The target was uL18, a protein of the large ribosomal subunit of Protochlamydia amoebophila. The site of interest spanned strands, loops and parts of helices, where many lysines and arginines lay among aromatic and aliphatic side chains.

Target sequence: MINQANKTAKLRVKRAVRVRKHLRGTGLKPRLCVVKSNSHIQAQLIDDETGTTLGGTATFAKEYRNTEFCKKNKASARKLGEQIAEIAKSKNIKEVVFDRGPFKYHGILAELANAARAGGLQF

Starting antibody Fv: VH: QVQLVQSGAEVKKPGASVKVSCKGSGYTSDQYDNHWVRQAPGQRLEWIGEISLVYLRKKYNQKFKGRVTLTVDISASTAYMELSSLRSEDTAVYYCARNEGPTTDQMEIWGQGTLVTVSS VL: DVVMTQSPLSLPVTPGEPASISCRSSQSLLDDEDYNLLNWYLQKPGQSPQLLIYGASKRASGVPDRFSGSGSGTDFTLKISRVEAEDVGVYYCMQDLHVPYTFGQGTKVEIK

All structures here were modeled, and every effect on binding is a prediction drawn from them, not a measurement. Binder residues are labeled heavy or light and numbered sequentially along each chain. Each mutant was compared with the parent, meaning the best design up to that point.

## Mutant 1

With heavy Leu56Phe, light Glu33Asp and light Tyr35Phe, predicted affinity decreased. The swaps added a ring to CDR-H2, while shortening an acid and removing a hydroxyl in CDR-L1. Neither parent nor mutant could be placed reliably on the target, so no contact explained the loss. The starting design remained the parent.

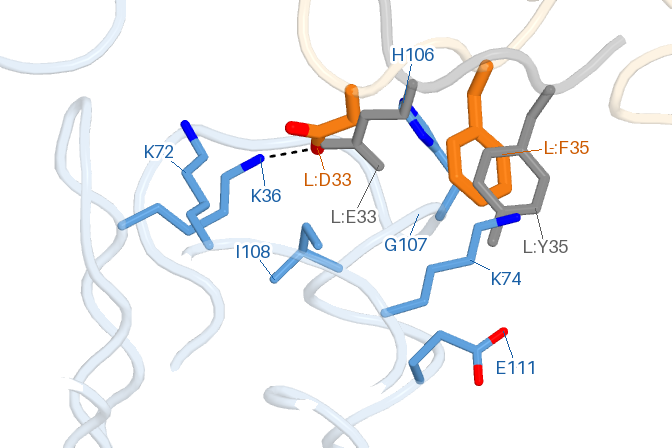
Light Glu33Asp and Tyr35Phe near target Lys36, Lys74 and His106, with old side chains gray, new ones orange and target residues blue. Dashes in these pictures mark polar contacts in a single prediction; some don't hold up in repeat predictions, and the text doesn't count them.

## Mutant 2

Heavy Tyr55Phe and Thr104Ser left predicted affinity about the same. Both were conservative, taking a hydroxyl from CDR-H2 and a methyl group from CDR-H3. The binding mode was still uncertain, and the parent was kept.

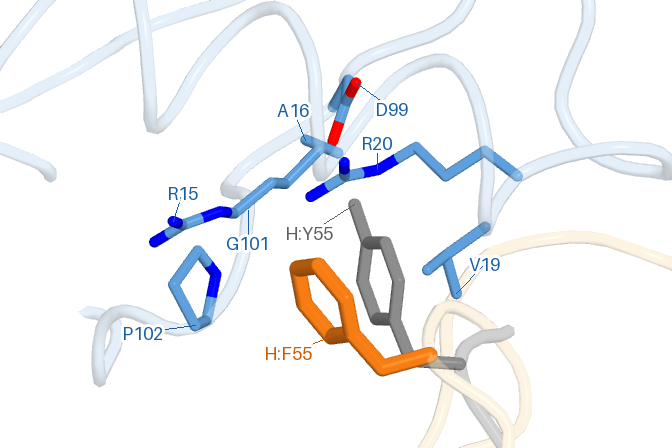
Heavy Tyr55Phe beside target Val19, Asp99 and Pro102.

## Mutant 3

The mutant carrying heavy Leu53Asn, heavy Tyr55His and light Tyr35Arg was expected to be a weaker binder and was dropped. CDR-H2 became more polar and CDR-L1 gained a positive charge. That charge may have suited a basic target poorly, but no dependable structure supported the idea.

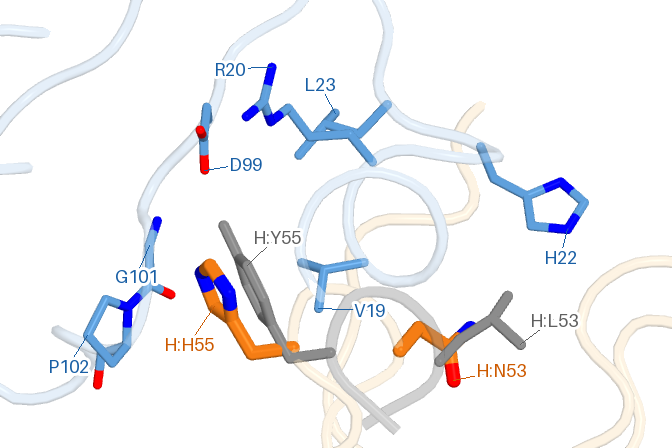
Heavy Tyr55His and Leu53Asn with target Val19, His22 and Leu23.

## Mutant 4

Combining heavy Asp30Asn, heavy Val54Met and light Asp31Tyr decreased predicted affinity, so the parent stood. CDR-H1 and CDR-L1 each lost an acid, possibly reducing attraction to the target, although the contacts remained unresolved.

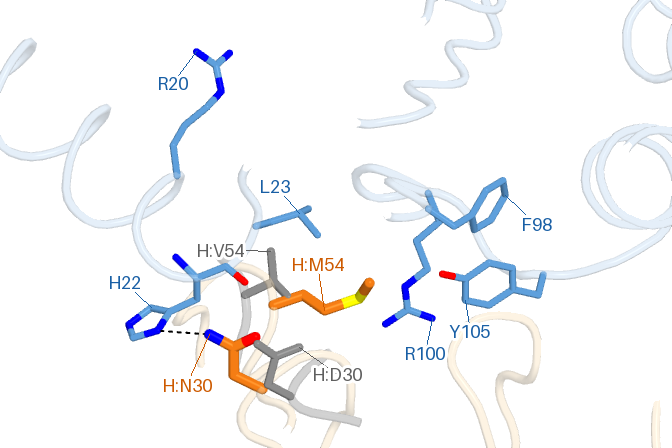
Heavy Val54Met and Asp30Asn with target His22, Leu23 and Arg100.

## Mutant 5

Heavy Thr103Trp with light Leu37Phe was expected to give a weaker binder. Both swaps introduced bulky rings, in CDR-H3 and CDR-L1 respectively. Without a settled complex, crowding was only a possible cause. Neither swap was kept.

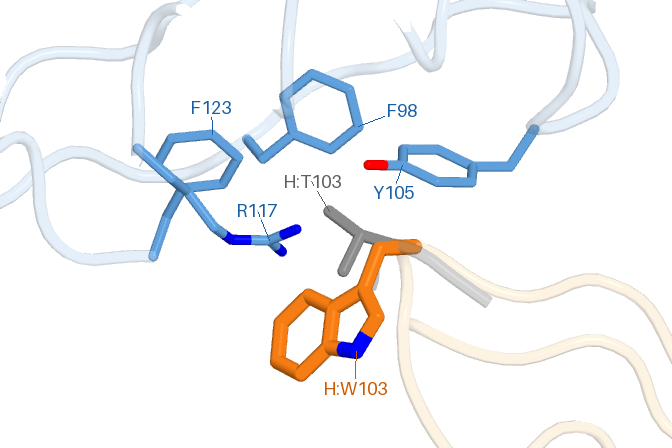
Heavy Thr103Trp among target Phe98, Tyr105, Arg117 and Phe123.

## Mutant 6

When heavy Leu53Phe joined heavy Thr103Trp and light Leu37Phe, predicted affinity again decreased relative to the parent. A further ring, this time in CDR-H2, neither rescued the pair nor defined a binding mode, and the mutant was discarded.

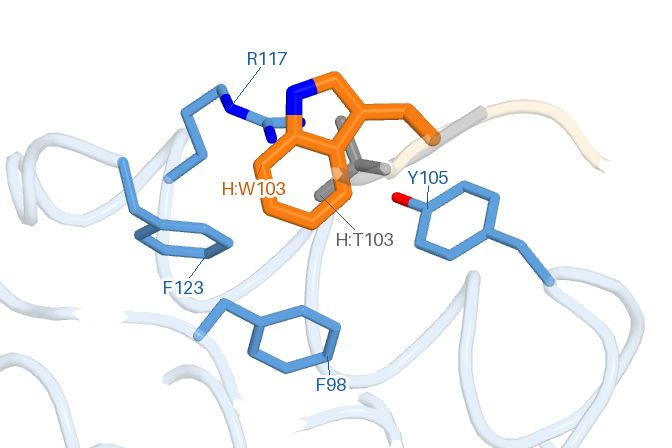
Heavy Thr103Trp in this mutant, with target Phe98, Tyr105, Arg117 and Phe123.

## Mutant 7

Heavy Asp30Glu, heavy Asp33Glu and light Leu37Ile made little difference to predicted affinity. The CDR-H1 acids grew longer but kept their charge, and the CDR-L1 residue stayed aliphatic, which may explain the tolerance. Contacts were still undefined, and the parent was unchanged.

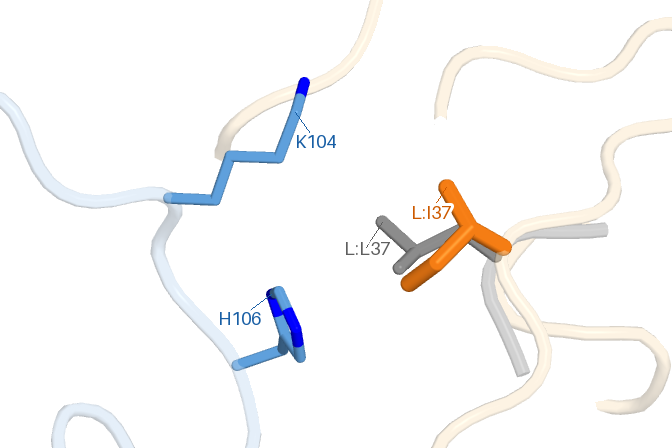
Light Leu37Ile beside target Lys104 and His106.

## Mutant 8

After heavy Asp30Tyr and light Glu33Gln, predicted affinity decreased, and both swaps were abandoned. As in mutant 4, negative charge was removed from CDR-H1 and CDR-L1. The repetition suggested an electrostatic cost, though no particular salt bridge could be identified.

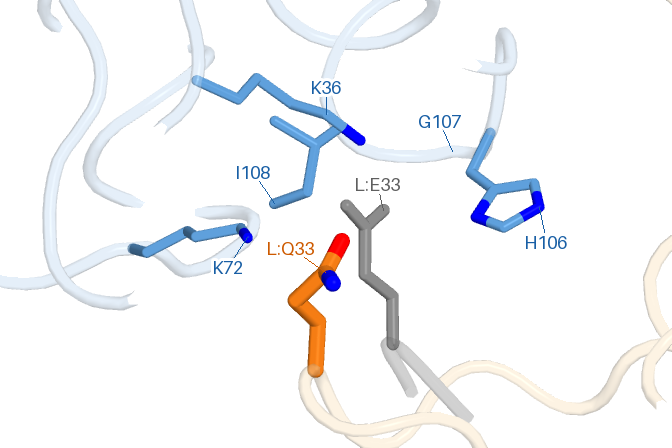
Light Glu33Gln near target Lys36, Lys72 and Ile108.

## Mutant 9

A design with heavy Asp30His, heavy Thr103Val and light Asp31Leu was expected to be a weaker binder. It gave up two acids and a CDR-H3 hydroxyl, and its placement was too uncertain to show which loss mattered. The starting design was still the parent.

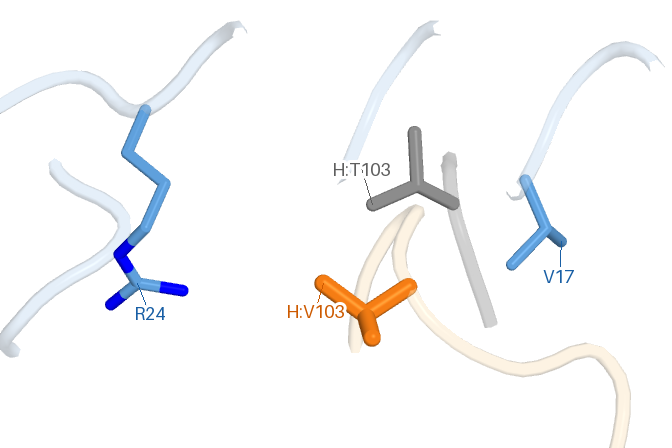
Heavy Thr103Val near target Val17 and Arg24, with the old binder laid onto the new pose.

## Mutant 10

Heavy Val54Pro, Leu56Gly and Thr104Ser increased predicted affinity. The Fv now took a well-defined position on the target, yet the new residues contributed little contact. Heavy Pro54 and Gly56 had no consistent partner, and heavy Ser104 only grazed target Tyr105.

Proline restricts the backbone and glycine permits unusual turns, so the gain may have come from reshaping CDR-H2. No single swap could be credited, and all three passed into the new parent.

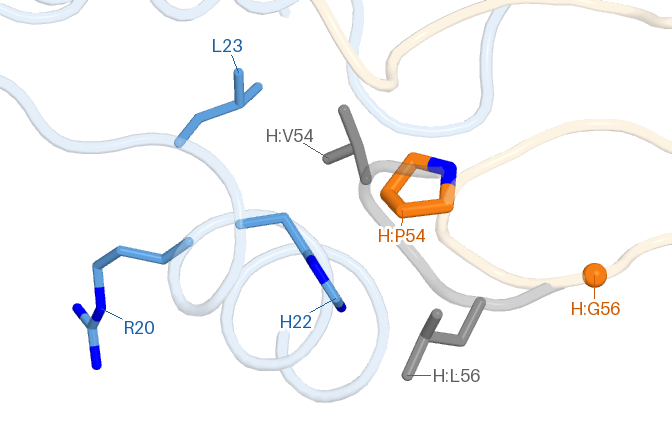
Heavy Val54Pro and Leu56Gly with target Arg20, His22 and Leu23.

## Mutant 11

With heavy Gln31Tyr and light Tyr101Phe, predicted affinity decreased sharply. In the parent, heavy Gln31 of CDR-H1 lay against target Leu23 and Arg100 and hydrogen-bonded to the backbone of target Phe98 and Arg100. Light Tyr101 of CDR-L3 hydrogen-bonded to target Lys104.

Phenylalanine lacked the hydroxyl for that bond, and a bulky tyrosine probably could not mimic the glutamine amide. Either might explain why the mutant lost its defined placement. It was rejected.

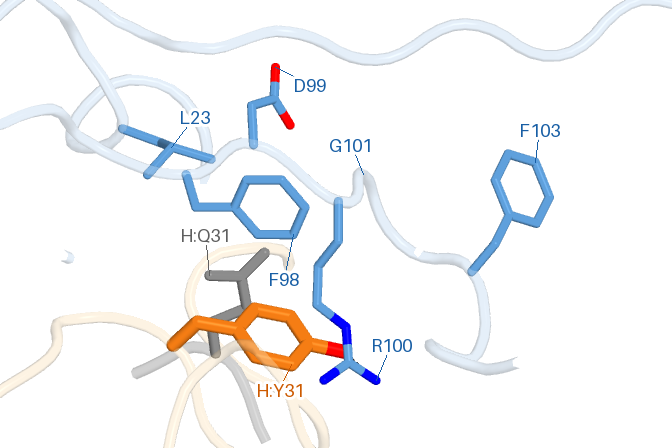
Heavy Gln31Tyr near target Leu23, Phe98 and Arg100.

## Mutant 12

Heavy Gln31Asn, Leu53Val and Tyr55Phe were expected to make a much stronger binder, which became the parent. The Fv shifted on the target. Heavy Tyr55 had rested on target Val19 and Pro102, whereas heavy Phe55 lay across the target's strand residues Arg31, Val97, Phe98 and Asp99. The shorter heavy Asn31 kept only the bond to the target Phe98 backbone, and heavy position 53 lost a glancing contact with target Arg100.

Heavy Pro54 now met target Val97, and heavy Arg57 formed a salt bridge with target Asp99, though it also approached the like-charged target Arg31. Meanwhile heavy Thr103 left target Phe98, and light Tyr35 lost its packing against target Lys74 and its hydrogen bond to target Glu111. Seating CDR-H2 on the strands apparently outweighed these losses. Heavy Tyr55Phe had brought no evident gain in mutant 2, so any benefit probably depended on its neighbors.

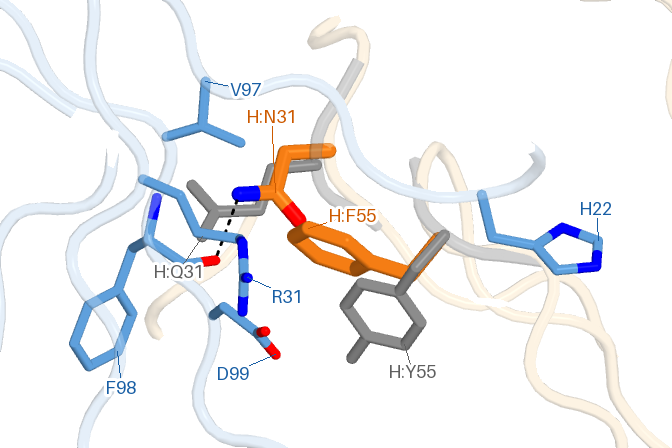
Heavy Tyr55Phe and Gln31Asn with target Arg31, Val97, Phe98 and Asp99, the old binder laid onto the new pose.

## Mutant 13

Heavy Asn34Leu and Ser52Asp left predicted affinity essentially unchanged. Neither position, in CDR-H1 and CDR-H2 respectively, held a lasting target contact before or after. Heavy Arg57 no longer sat close to target Arg31, but this brought no net advantage, and the parent was retained.

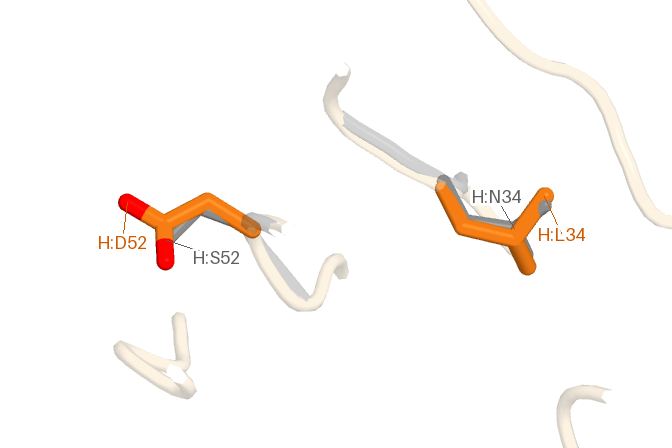
Heavy Ser52Asp and Asn34Leu, with no target residue close enough to draw.

## Mutant 14

The CDR-H3 mutant with heavy Thr103Val and Asp105Glu was expected to be a far weaker binder. Heavy Thr103 had nestled against target Tyr105, Arg117 and Phe123, hydrogen-bonding to the arginine. Heavy Asp105 had formed a salt bridge with target Arg100, touched target Lys104 and Tyr105, and bonded to the latter's backbone.

Valine preserved threonine's shape without its hydroxyl, and glutamate preserved the charge at a longer reach. The mutant no longer had a reliable binding mode, suggesting that this loop needed precise polar geometry at one or both positions. Neither swap was kept.

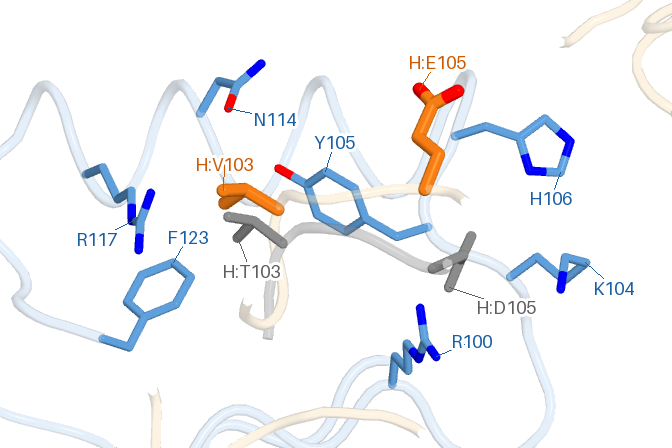
Heavy Thr103Val and Asp105Glu with target Arg100, Tyr105, Arg117 and Phe123.

## Mutant 15

Heavy Gly56Tyr, heavy Arg57Asn and light Leu37Glu caused a large decrease in predicted affinity. In the parent, heavy Gly56 brushed target His22, heavy Arg57 paired with target Asp99, and light Leu37 leaned on target Lys104. The mutant could not be placed with confidence. A strained turn, a missing salt bridge or lost nonpolar packing could each have contributed, and offering the lysine an acid did not compensate. The parent stood.

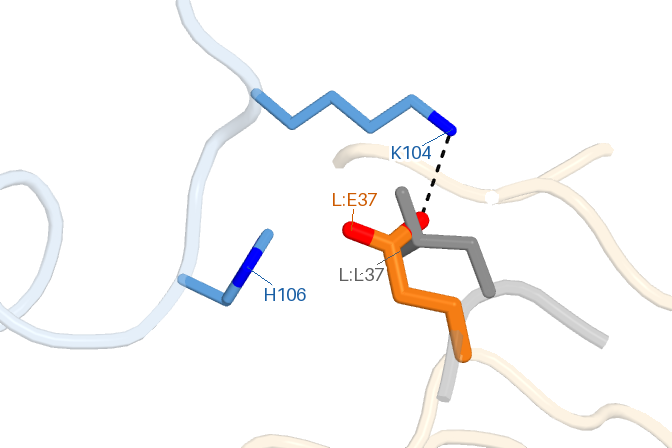
Light Leu37Glu beside target Lys104 and His106.

## Mutant 16

When heavy Asn34Leu was paired with heavy Glu100Ile, predicted affinity increased, giving a new parent. Neither position steadily touched the target in either design, so contacts did not explain the gain. The hydrophobic replacements may have supported CDR-H1 and CDR-H3 from within. The neutral result of mutant 13, which shared heavy Asn34Leu, pointed toward heavy Glu100Ile, but that swap was never tested alone.

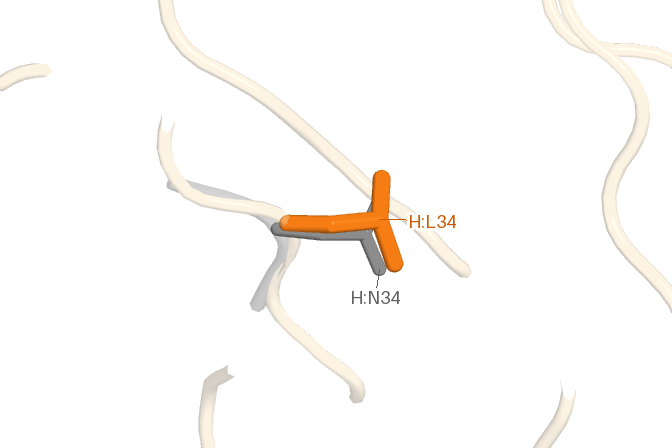
Heavy Asn34Leu, with no target residue near enough to appear.

## Mutant 17

With heavy Phe55Tyr, Asn99Gly and Asp105Ser, the design was expected to be a weaker binder and was not adopted. Heavy Ser105 lost all the aspartate's contacts, including the salt bridge to target Arg100, and heavy Gly99 lost a faint contact with the same arginine.

The Fv also shifted. Heavy Tyr55 left target Arg31 and Val97 for target Val19, Leu23, Gly101 and Pro102, and hydrogen-bonded to target Asp99. Heavy Pro54 left target Val97, while heavy Asn31 moved its bond from the backbone of target Phe98 to that of target Arg100. This partial reversal of mutant 12 suggested that the tyrosine hydroxyl influenced the seating, although its cost could not be separated from the CDR-H3 losses.

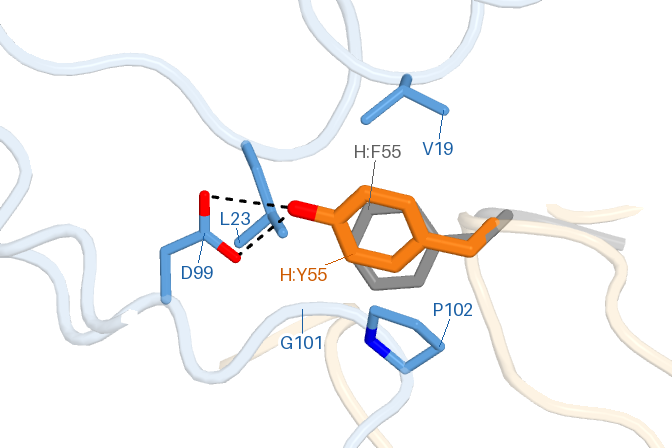
Heavy Phe55Tyr with target Val19, Leu23, Asp99 and Pro102, the old binder laid onto the new pose.

## The final design

Mutant 16 was the best overall and was expected to be a far stronger binder than the starting Fv. It carried heavy Gln31Asn, Asn34Leu, Leu53Val, Val54Pro, Tyr55Phe, Leu56Gly, Glu100Ile and Thr104Ser, with the light chain unchanged.

Final sequence: VH: QVQLVQSGAEVKKPGASVKVSCKGSGYTSDNYDLHWVRQAPGQRLEWIGEISVPFGRKKYNQKFKGRVTLTVDISASTAYMELSSLRSEDTAVYYCARNIGPTSDQMEIWGQGTLVTVSS VL: DVVMTQSPLSLPVTPGEPASISCRSSQSLLDDEDYNLLNWYLQKPGQSPQLLIYGASKRASGVPDRFSGSGSGTDFTLKISRVEAEDVGVYYCMQDLHVPYTFGQGTKVEIK

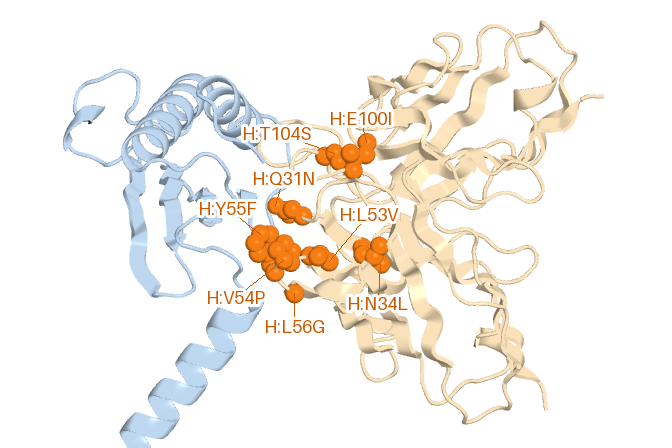
The final complex, with the target pale blue, the binder pale orange and side chains that differ from the start as orange spheres.

The predictions favored acids and hydrogen-bonding groups placed against the target's basic residues. Heavy Asp33 and Asp105 paired with target Arg100, light Asp96 and Tyr101 held target Lys104, and light Glu33 paired with target Lys36. Light Asp31 and Tyr35 bonded to target His106 and Lys74, respectively. Small polar side chains suited heavy position 31, an amide facing the target Phe98 backbone, and heavy position 103, a hydroxyl facing target Arg117.

Nonpolar packing completed the modeled interface, with heavy Pro102 on target Phe98 and Phe123 and light Leu37 on target Lys104. The favored CDR-H2 set heavy Pro54 and Phe55 against target Val97, followed by a glycine and an arginine that reached target Asp99. Away from the contacts, hydrophobic residues at heavy positions 34 and 100 were favored as a pair.

The predictions disfavored combinations that removed acids from CDR-H1 and CDR-L1, stripped bonding hydroxyls, altered heavy Asp105, or put large rings at heavy positions 31, 56 or 103. Because the swaps always came in groups, these preferences were firmer for the combinations than for any one residue.